The target was a DUF4065 domain-containing protein from Hyphomicrobiales.

Target sequence: MYEARKICNFLLANYDAVEFDITNLRINKLLYFIQVGALRQTPEGIIRNHFEAWQFGPVIRPVFDAFKGYKDAPIKAPAEYLDYASGRTIPVPHDDIREDHQKIIRREFLNYSRFTTGQLVSLSHETNGPWDLVYKAYLADPTRSPRISNQIIRQHMIGENSSTVKH

Starting nanobody, numbered sequentially along the chain: QVQLVESGGGLVQAGGSLRLSCTASGYTDGILEEAWYRQAPGKERELVAAILDGSYTQYADSVKGRFTISRDNTKNTVSLQMDSLKPEDTAVYYCNAFVWDDSGDESRGFWGQGTQVTVSS

In silico complex, binder last:
Amino acid sequence: MYEARKICNFLLANYDAVEFDITNLRINKLLYFIQVGALRQTPEGIIRNHFEAWQFGPVIRPVFDAFKGYKDAPIKAPAEYLDYASGRTIPVPHDDIREDHQKIIRREFLNYSRFTTGQLVSLSHETNGPWDLVYKAYLADPTRSPRISNQIIRQHMIGENSSTVKH
Amino acid sequence: QVQLVESGGGLVQAGGSLRLSCTASGYTDGILEEAWYRQAPGKERELVAAILDGSYTQYADSVKGRFTISRDNTKNTVSLQMDSLKPEDTAVYYCNAFVWDDSGDESRGFWGQGTQVTVSS
């Protein structure tokens, strides 16, 4: 499993952010669907970070924070971290992602890039889906966790017998 | 902690307009999302409009084209301009903010006290 900013930087290195409208909100939705696709193939998926149920759909906080300066504009630079050895802020490396995981990432990215950002939010909001269950519980009791677990995702996706995608 | 204070509610005739404001104080740098919800008597609280990071917006279908959410970052104020008001818009309107702090804790939601909007026919 990879830290999510590594996957972001892989995507930004391989796809033009203006062409694909890769914004902060959009990349967080795409990461969610990448993880869903990975969870169909592996019990743990490929993303280490937790998703939170926000009003605008599933979000990974470190990813959102890394790109919040872009607002709604396409992301123009990779996520960075402080490298203690050099004392500099440098890009999160992405060259160690396994080839079989790269195939999953590319497939899910291209598949879901067909949708607008608003459509991706709506897809993530599916009635009784992972986001919906967590978010409704949170609205009823704000002391509840906003985290969307891999277990909730797997249980929902394994239970699905329909290929219909809501727009 | 974030504190939210709504204002701008009141009584208005159908077809009229109101502007709601919600001013945030406290740890406002951690605000991620802001929204307006409403609750009519005997109904569940429902989303009216939401804004993420001052730019992306979402509206309930029943208010699209009539309501506009906006944010003033310098005043930490989120506003809801409500035009072409209908009696069915009568409700208590609540400001909501979803906030992250740097402690590494989970994000948390905060609510205002609510402001009454009444639209007479």

The structures and binding effects described here, however plausible, were all computed rather than measured.

Predicted binding after Q58M was better than that of the starting design. In CDR2, Gln58 had hydrogen-bonded to the target's Gln55 and rested against its Phe56. Methionine gave up the bond, kept Phe56 and reached the target's His125, suggesting that a flexible, nonpolar side chain suited these rings. This variant became the current lead.

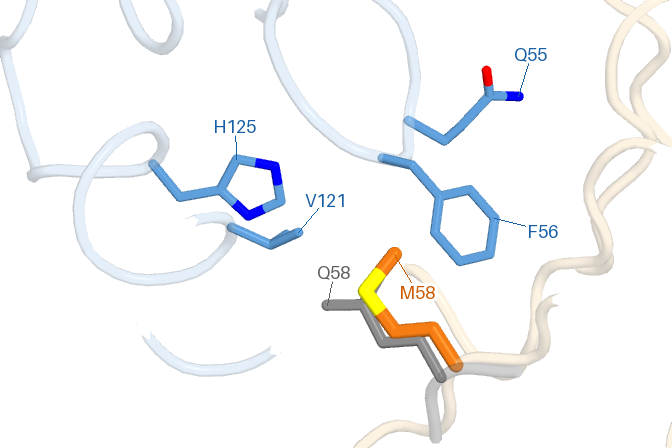
Q58M, with the old side chain in gray, the new one in orange and the target's Gln55, Phe56, Val121 and His125 in blue. Dashes in these pictures mark polar contacts in a single prediction; the description keeps to bonds found in a majority of the models.

Next came D53R, which was predicted to reduce binding. Asp53 in CDR2 had leaned against the target's Phe64, whereas arginine found no lasting partner, and the binder's Tyr56 lost backbone hydrogen bonds to the target's Leu25 and Lys71. A positive charge was probably unwelcome so near the target's Lys68 and Lys71.

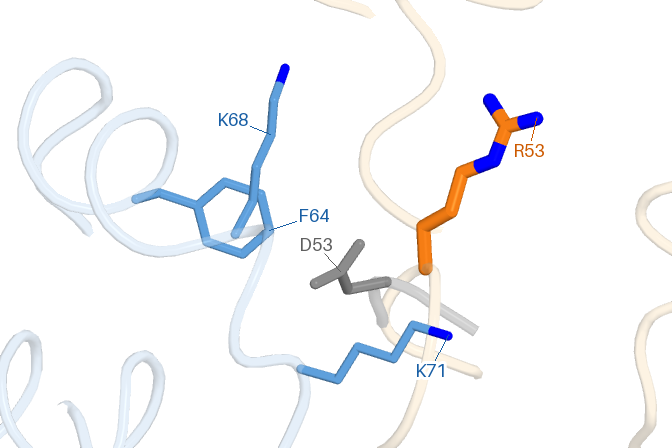
D53R beside the target's Phe64, Lys68 and Lys71.

The E33M+Y56H+D105Y variant, set against the current lead, was a far weaker binder in the prediction. It could not be placed reliably, so only the old contacts were informative. Glu33 in CDR1 had hydrogen-bonded to the target backbone at Gln55 and Phe56, Tyr56 in CDR2 had engaged the target's Thr23, Leu25, Phe56, Lys71 and Asp72, and Asp105 in CDR3 had only grazed the surface. Losing either of the first two could have been costly, but their effects could not be separated.

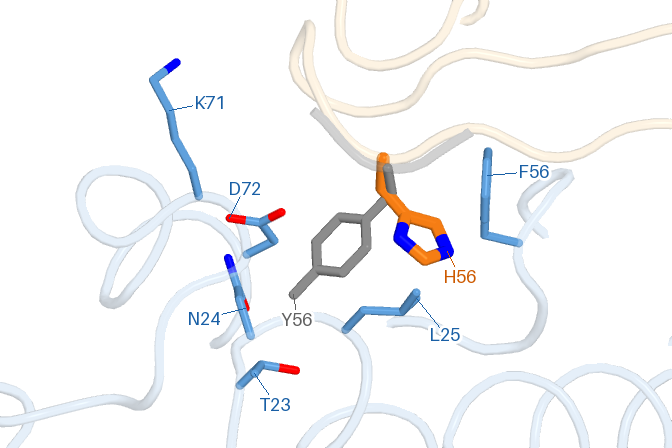
Y56H, with the variant laid onto the earlier design's pose, near the target's Thr23, Leu25, Phe56, Lys71 and Asp72.

Compared with the current lead, R108Y ranked far lower for predicted binding. Arg108 in CDR3 had merely brushed the target's Tyr138, and the variant yielded no dependable model of the complex. So faint a contact did not explain the loss.

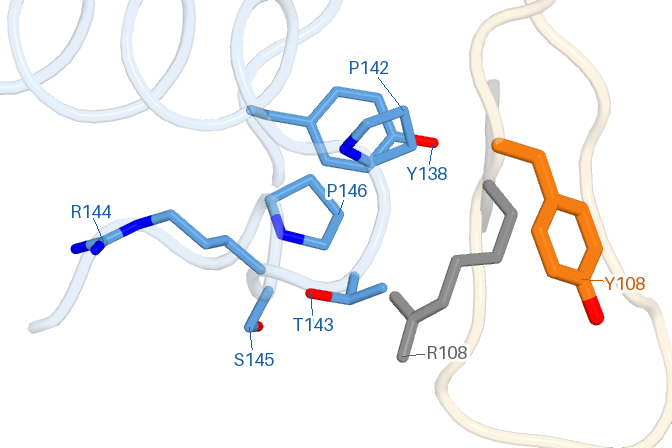
R108Y near the target's Tyr138 and its loop from Pro142 to Pro146.

L32Y was expected to make the binder far superior to the current lead. Leu32 in CDR1 had touched only the target's Trp54. Tyrosine kept that contact, extended to Arg61, Phe64 and Asp65 on a target helix, and hydrogen-bonded to Asp65. A large ring with a polar tip seemed well matched to this partly aromatic, partly charged patch, and the substitution was carried forward.

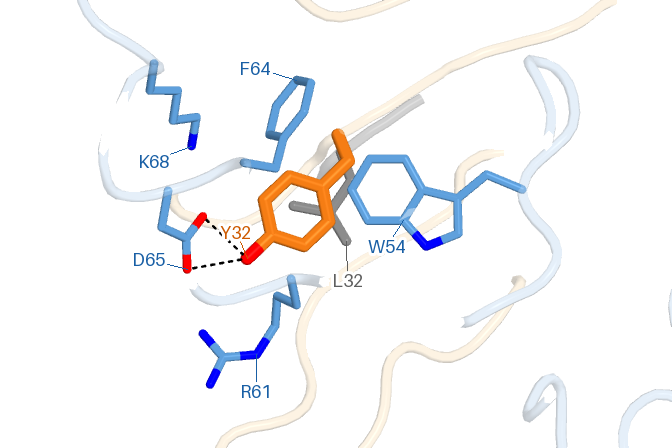
L32Y among the target's Trp54, Arg61, Phe64, Asp65 and Lys68.

Modelled binding after G54I was worse than that of the current lead. Neither glycine nor isoleucine at this CDR2 position held a steady contact with the target. Elsewhere, the target's Gln55 traded the binder's Tyr37 and Leu47 for its Ala35 and Asn96, so any effect was probably indirect.

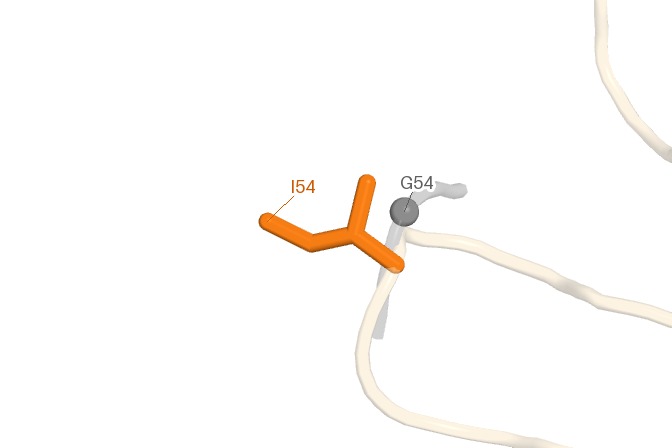
G54I, with no target residue close enough to be drawn.

For S107G, the prediction was essentially no change in binding. Ser107 in CDR3 had hydrogen-bonded to the target's Glu52 through both backbone and side chain. Glycine kept the backbone bond, and the binder's Trp100 gained a bond to Glu52, perhaps making up for the missing hydroxyl. The current lead kept its serine.

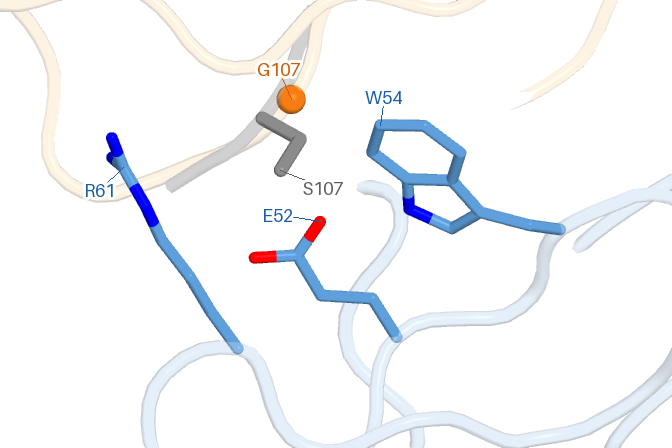
S107G beside the target's Glu52, Trp54 and Arg61.

Set against the current lead, L52H was predicted to be a weaker binder. Leu52 in CDR2 had nestled among the target's Leu25, Trp54, Phe56 and Phe64. Histidine lost Trp54, and the binder's Tyr32 let go of the target's Arg61 and Asp65. The polar ring was likely a poorer fit for this hydrophobic cluster.

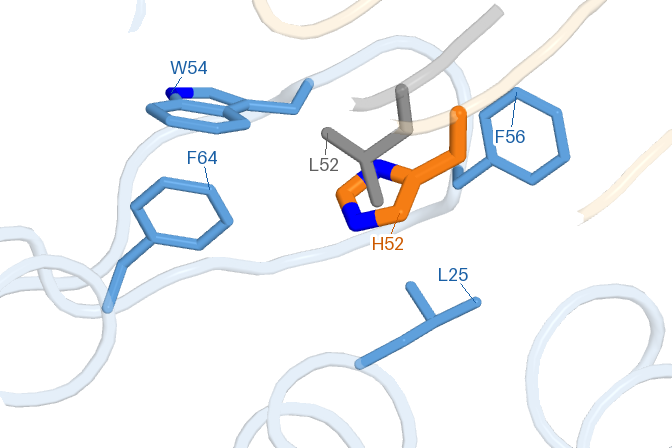
L52H among the target's Leu25, Trp54, Phe56 and Phe64.

The G54I+E106T+S107G variant ranked far below the current lead for computed binding. Glu106 in CDR3 had made a hydrogen bond to the target's Ser145 and a salt bridge to its Arg147, and threonine kept neither. Gly107 retained only the backbone bond to the target's Glu52, Ile54 remained out of contact, and the binder's Tyr32 lost the target's Arg61 and Asp65. Changing neighboring CDR3 residues together may have loosened the loop, although G54I had also been unfavorable alone.

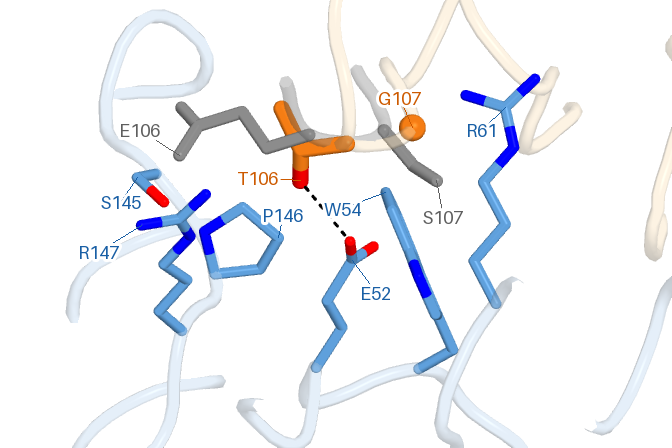
E106T and S107G near the target's Glu52, Ser145, Pro146 and Arg147.

Y32F was predicted to leave the binder inferior to the current lead. Phenylalanine still met the target's Trp54 and Phe64, but lost Arg61 and Asp65, including the hydrogen bond to the latter. Since only the hydroxyl had been removed, that group apparently supplied part of tyrosine's advantage.

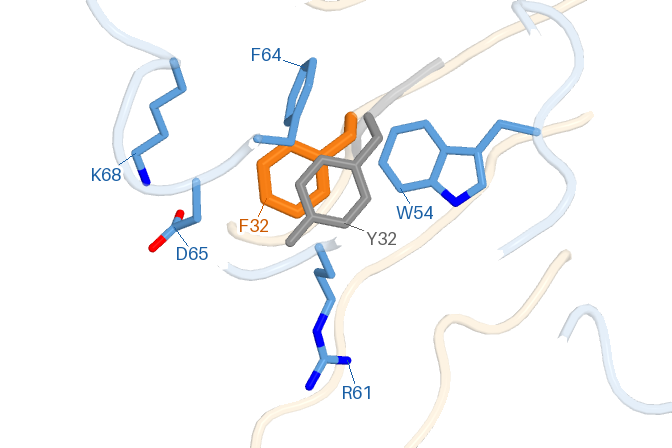
Y32F among the target's Trp54, Arg61, Phe64 and Asp65.

Computed binding after F98L was better than that of the current lead. Phe98 in CDR3 had lain against the target's Trp54, Tyr138 and Pro146, while leucine in this model kept only Trp54. The contacts did not account for the gain, though a smaller side chain may have eased crowding. Leu98 was carried forward.

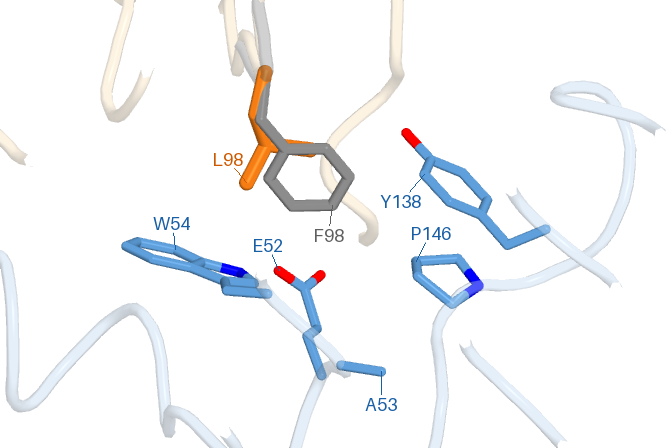
F98L near the target's Trp54, Tyr138 and Pro146.

Then came G54I+G104R+E106T, which was predicted to enhance binding. In CDR3, Gly104 had lacked a steady partner, whereas arginine hydrogen-bonded to the target backbone at Thr143. Thr106 preserved the glutamate's bond to the target's Ser145 and added one to its Glu52, while Ile54 again stayed clear. G54I and E106T had both appeared in a much poorer variant, but here they came with Arg104, Ser107 and Leu98, so no single substitution could take the credit. All three entered the current lead.

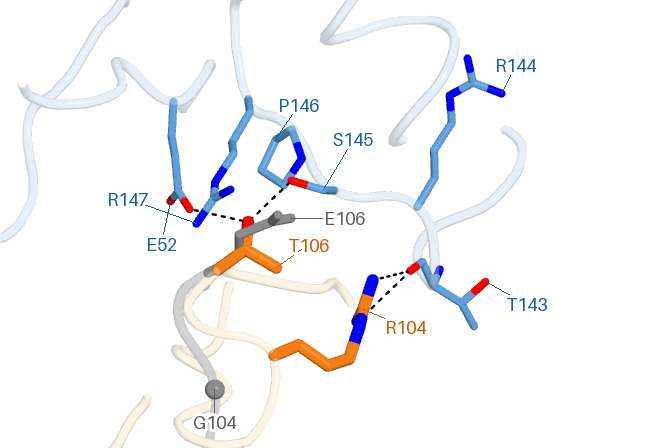
G104R and E106T beside the target's Glu52, Thr143, Ser145 and Arg147.

Relative to the current lead, Y32N+E33Y+D105A was modelled as a far weaker binder. Asn32 kept the target's Trp54 and Arg61 but no longer reached Phe64 or Asp65. Tyr33 preserved the glutamate's hydrogen bond to the target backbone at Gln55 but not at Phe56, and Ala105 gave up the aspartate's salt bridge to the target's Arg147. Any of these losses could have contributed.

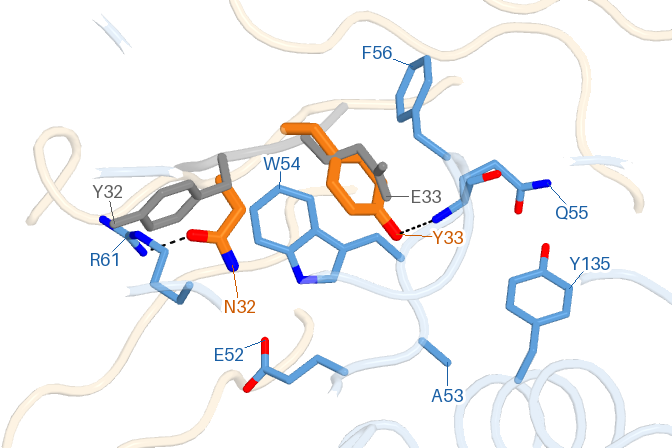
Y32N and E33Y near the target's Trp54, Gln55, Phe56 and Arg61.

Y32V ranked far lower than the current lead for predicted binding. Valine touched only the target's Trp54, losing Phe64 and the tyrosine's hydrogen bonds to Arg61 and Asp65. Like the original leucine, it seemed to lack the reach and polar tip needed to engage the helix fully.

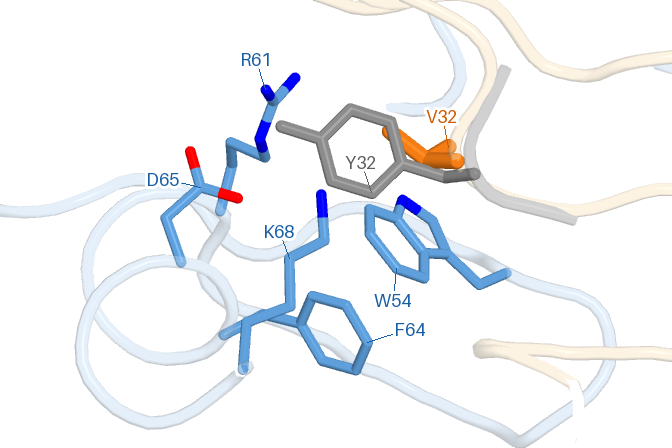
Y32V near the target's Trp54, Arg61, Phe64 and Asp65.

With L52D, the binder was expected to be inferior to the current lead. Leucine had contacted the target's Trp54, Phe56 and Phe64, and aspartate kept only Phe56. The binder's Ile54 now reached the target, but its Tyr56 lost hydrogen bonds to the target backbone. As with histidine, polarity appeared ill-suited to this cluster.

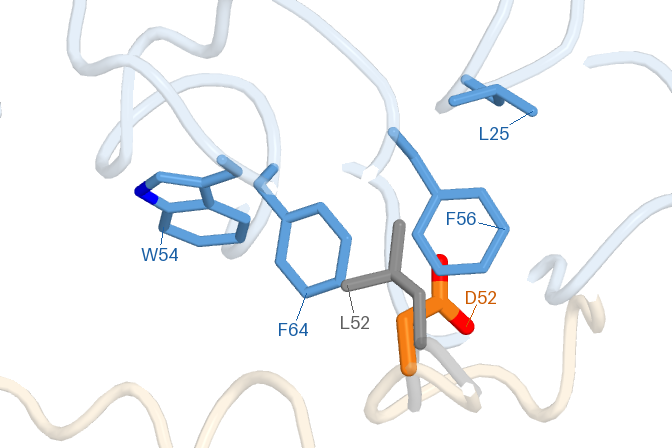
L52D among the target's Leu25, Trp54, Phe56 and Phe64.

The best design overall was therefore L32Y+G54I+Q58M+F98L+G104R+E106T, with a confidently modelled interface and far better predicted binding than the starting nanobody.

Final sequence: QVQLVESGGGLVQAGGSLRLSCTASGYTDGIYEEAWYRQAPGKERELVAAILDISYTMYADSVKGRFTISRDNTKNTVSLQMDSLKPEDTAVYYCNALVWDDSRDTSRGFWGQGTQVTVSS

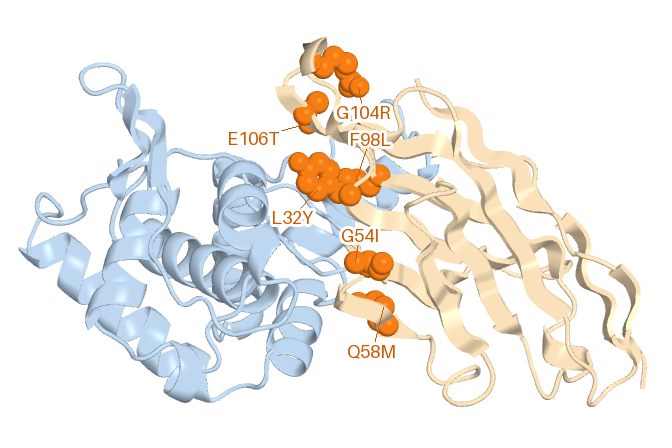
The final complex, with the target in pale blue, the binder in pale orange and side chains that differ from the start as orange spheres.

Taken together, the predictions favored a binder that covered the target's Trp54, Phe56 and Phe64 with nonpolar side chains and made hydrogen bonds around them. The clearest preference was for tyrosine at binder position 32, its ring against Trp54 and Phe64 and its hydroxyl toward Arg61 and Asp65. Leucine suited positions 52 and 98, and methionine position 58. The binder's Glu33 and Tyr56 bonded to the target backbone, and its Arg104, Asp105 and Thr106 engaged the target loop from Thr143 to Arg147, though none of these was tested alone. The predictions argued against smaller or hydroxyl-free residues at binder position 32, polar ones at 52, arginine at 53 near the target's lysines, and tyrosine in place of Arg108.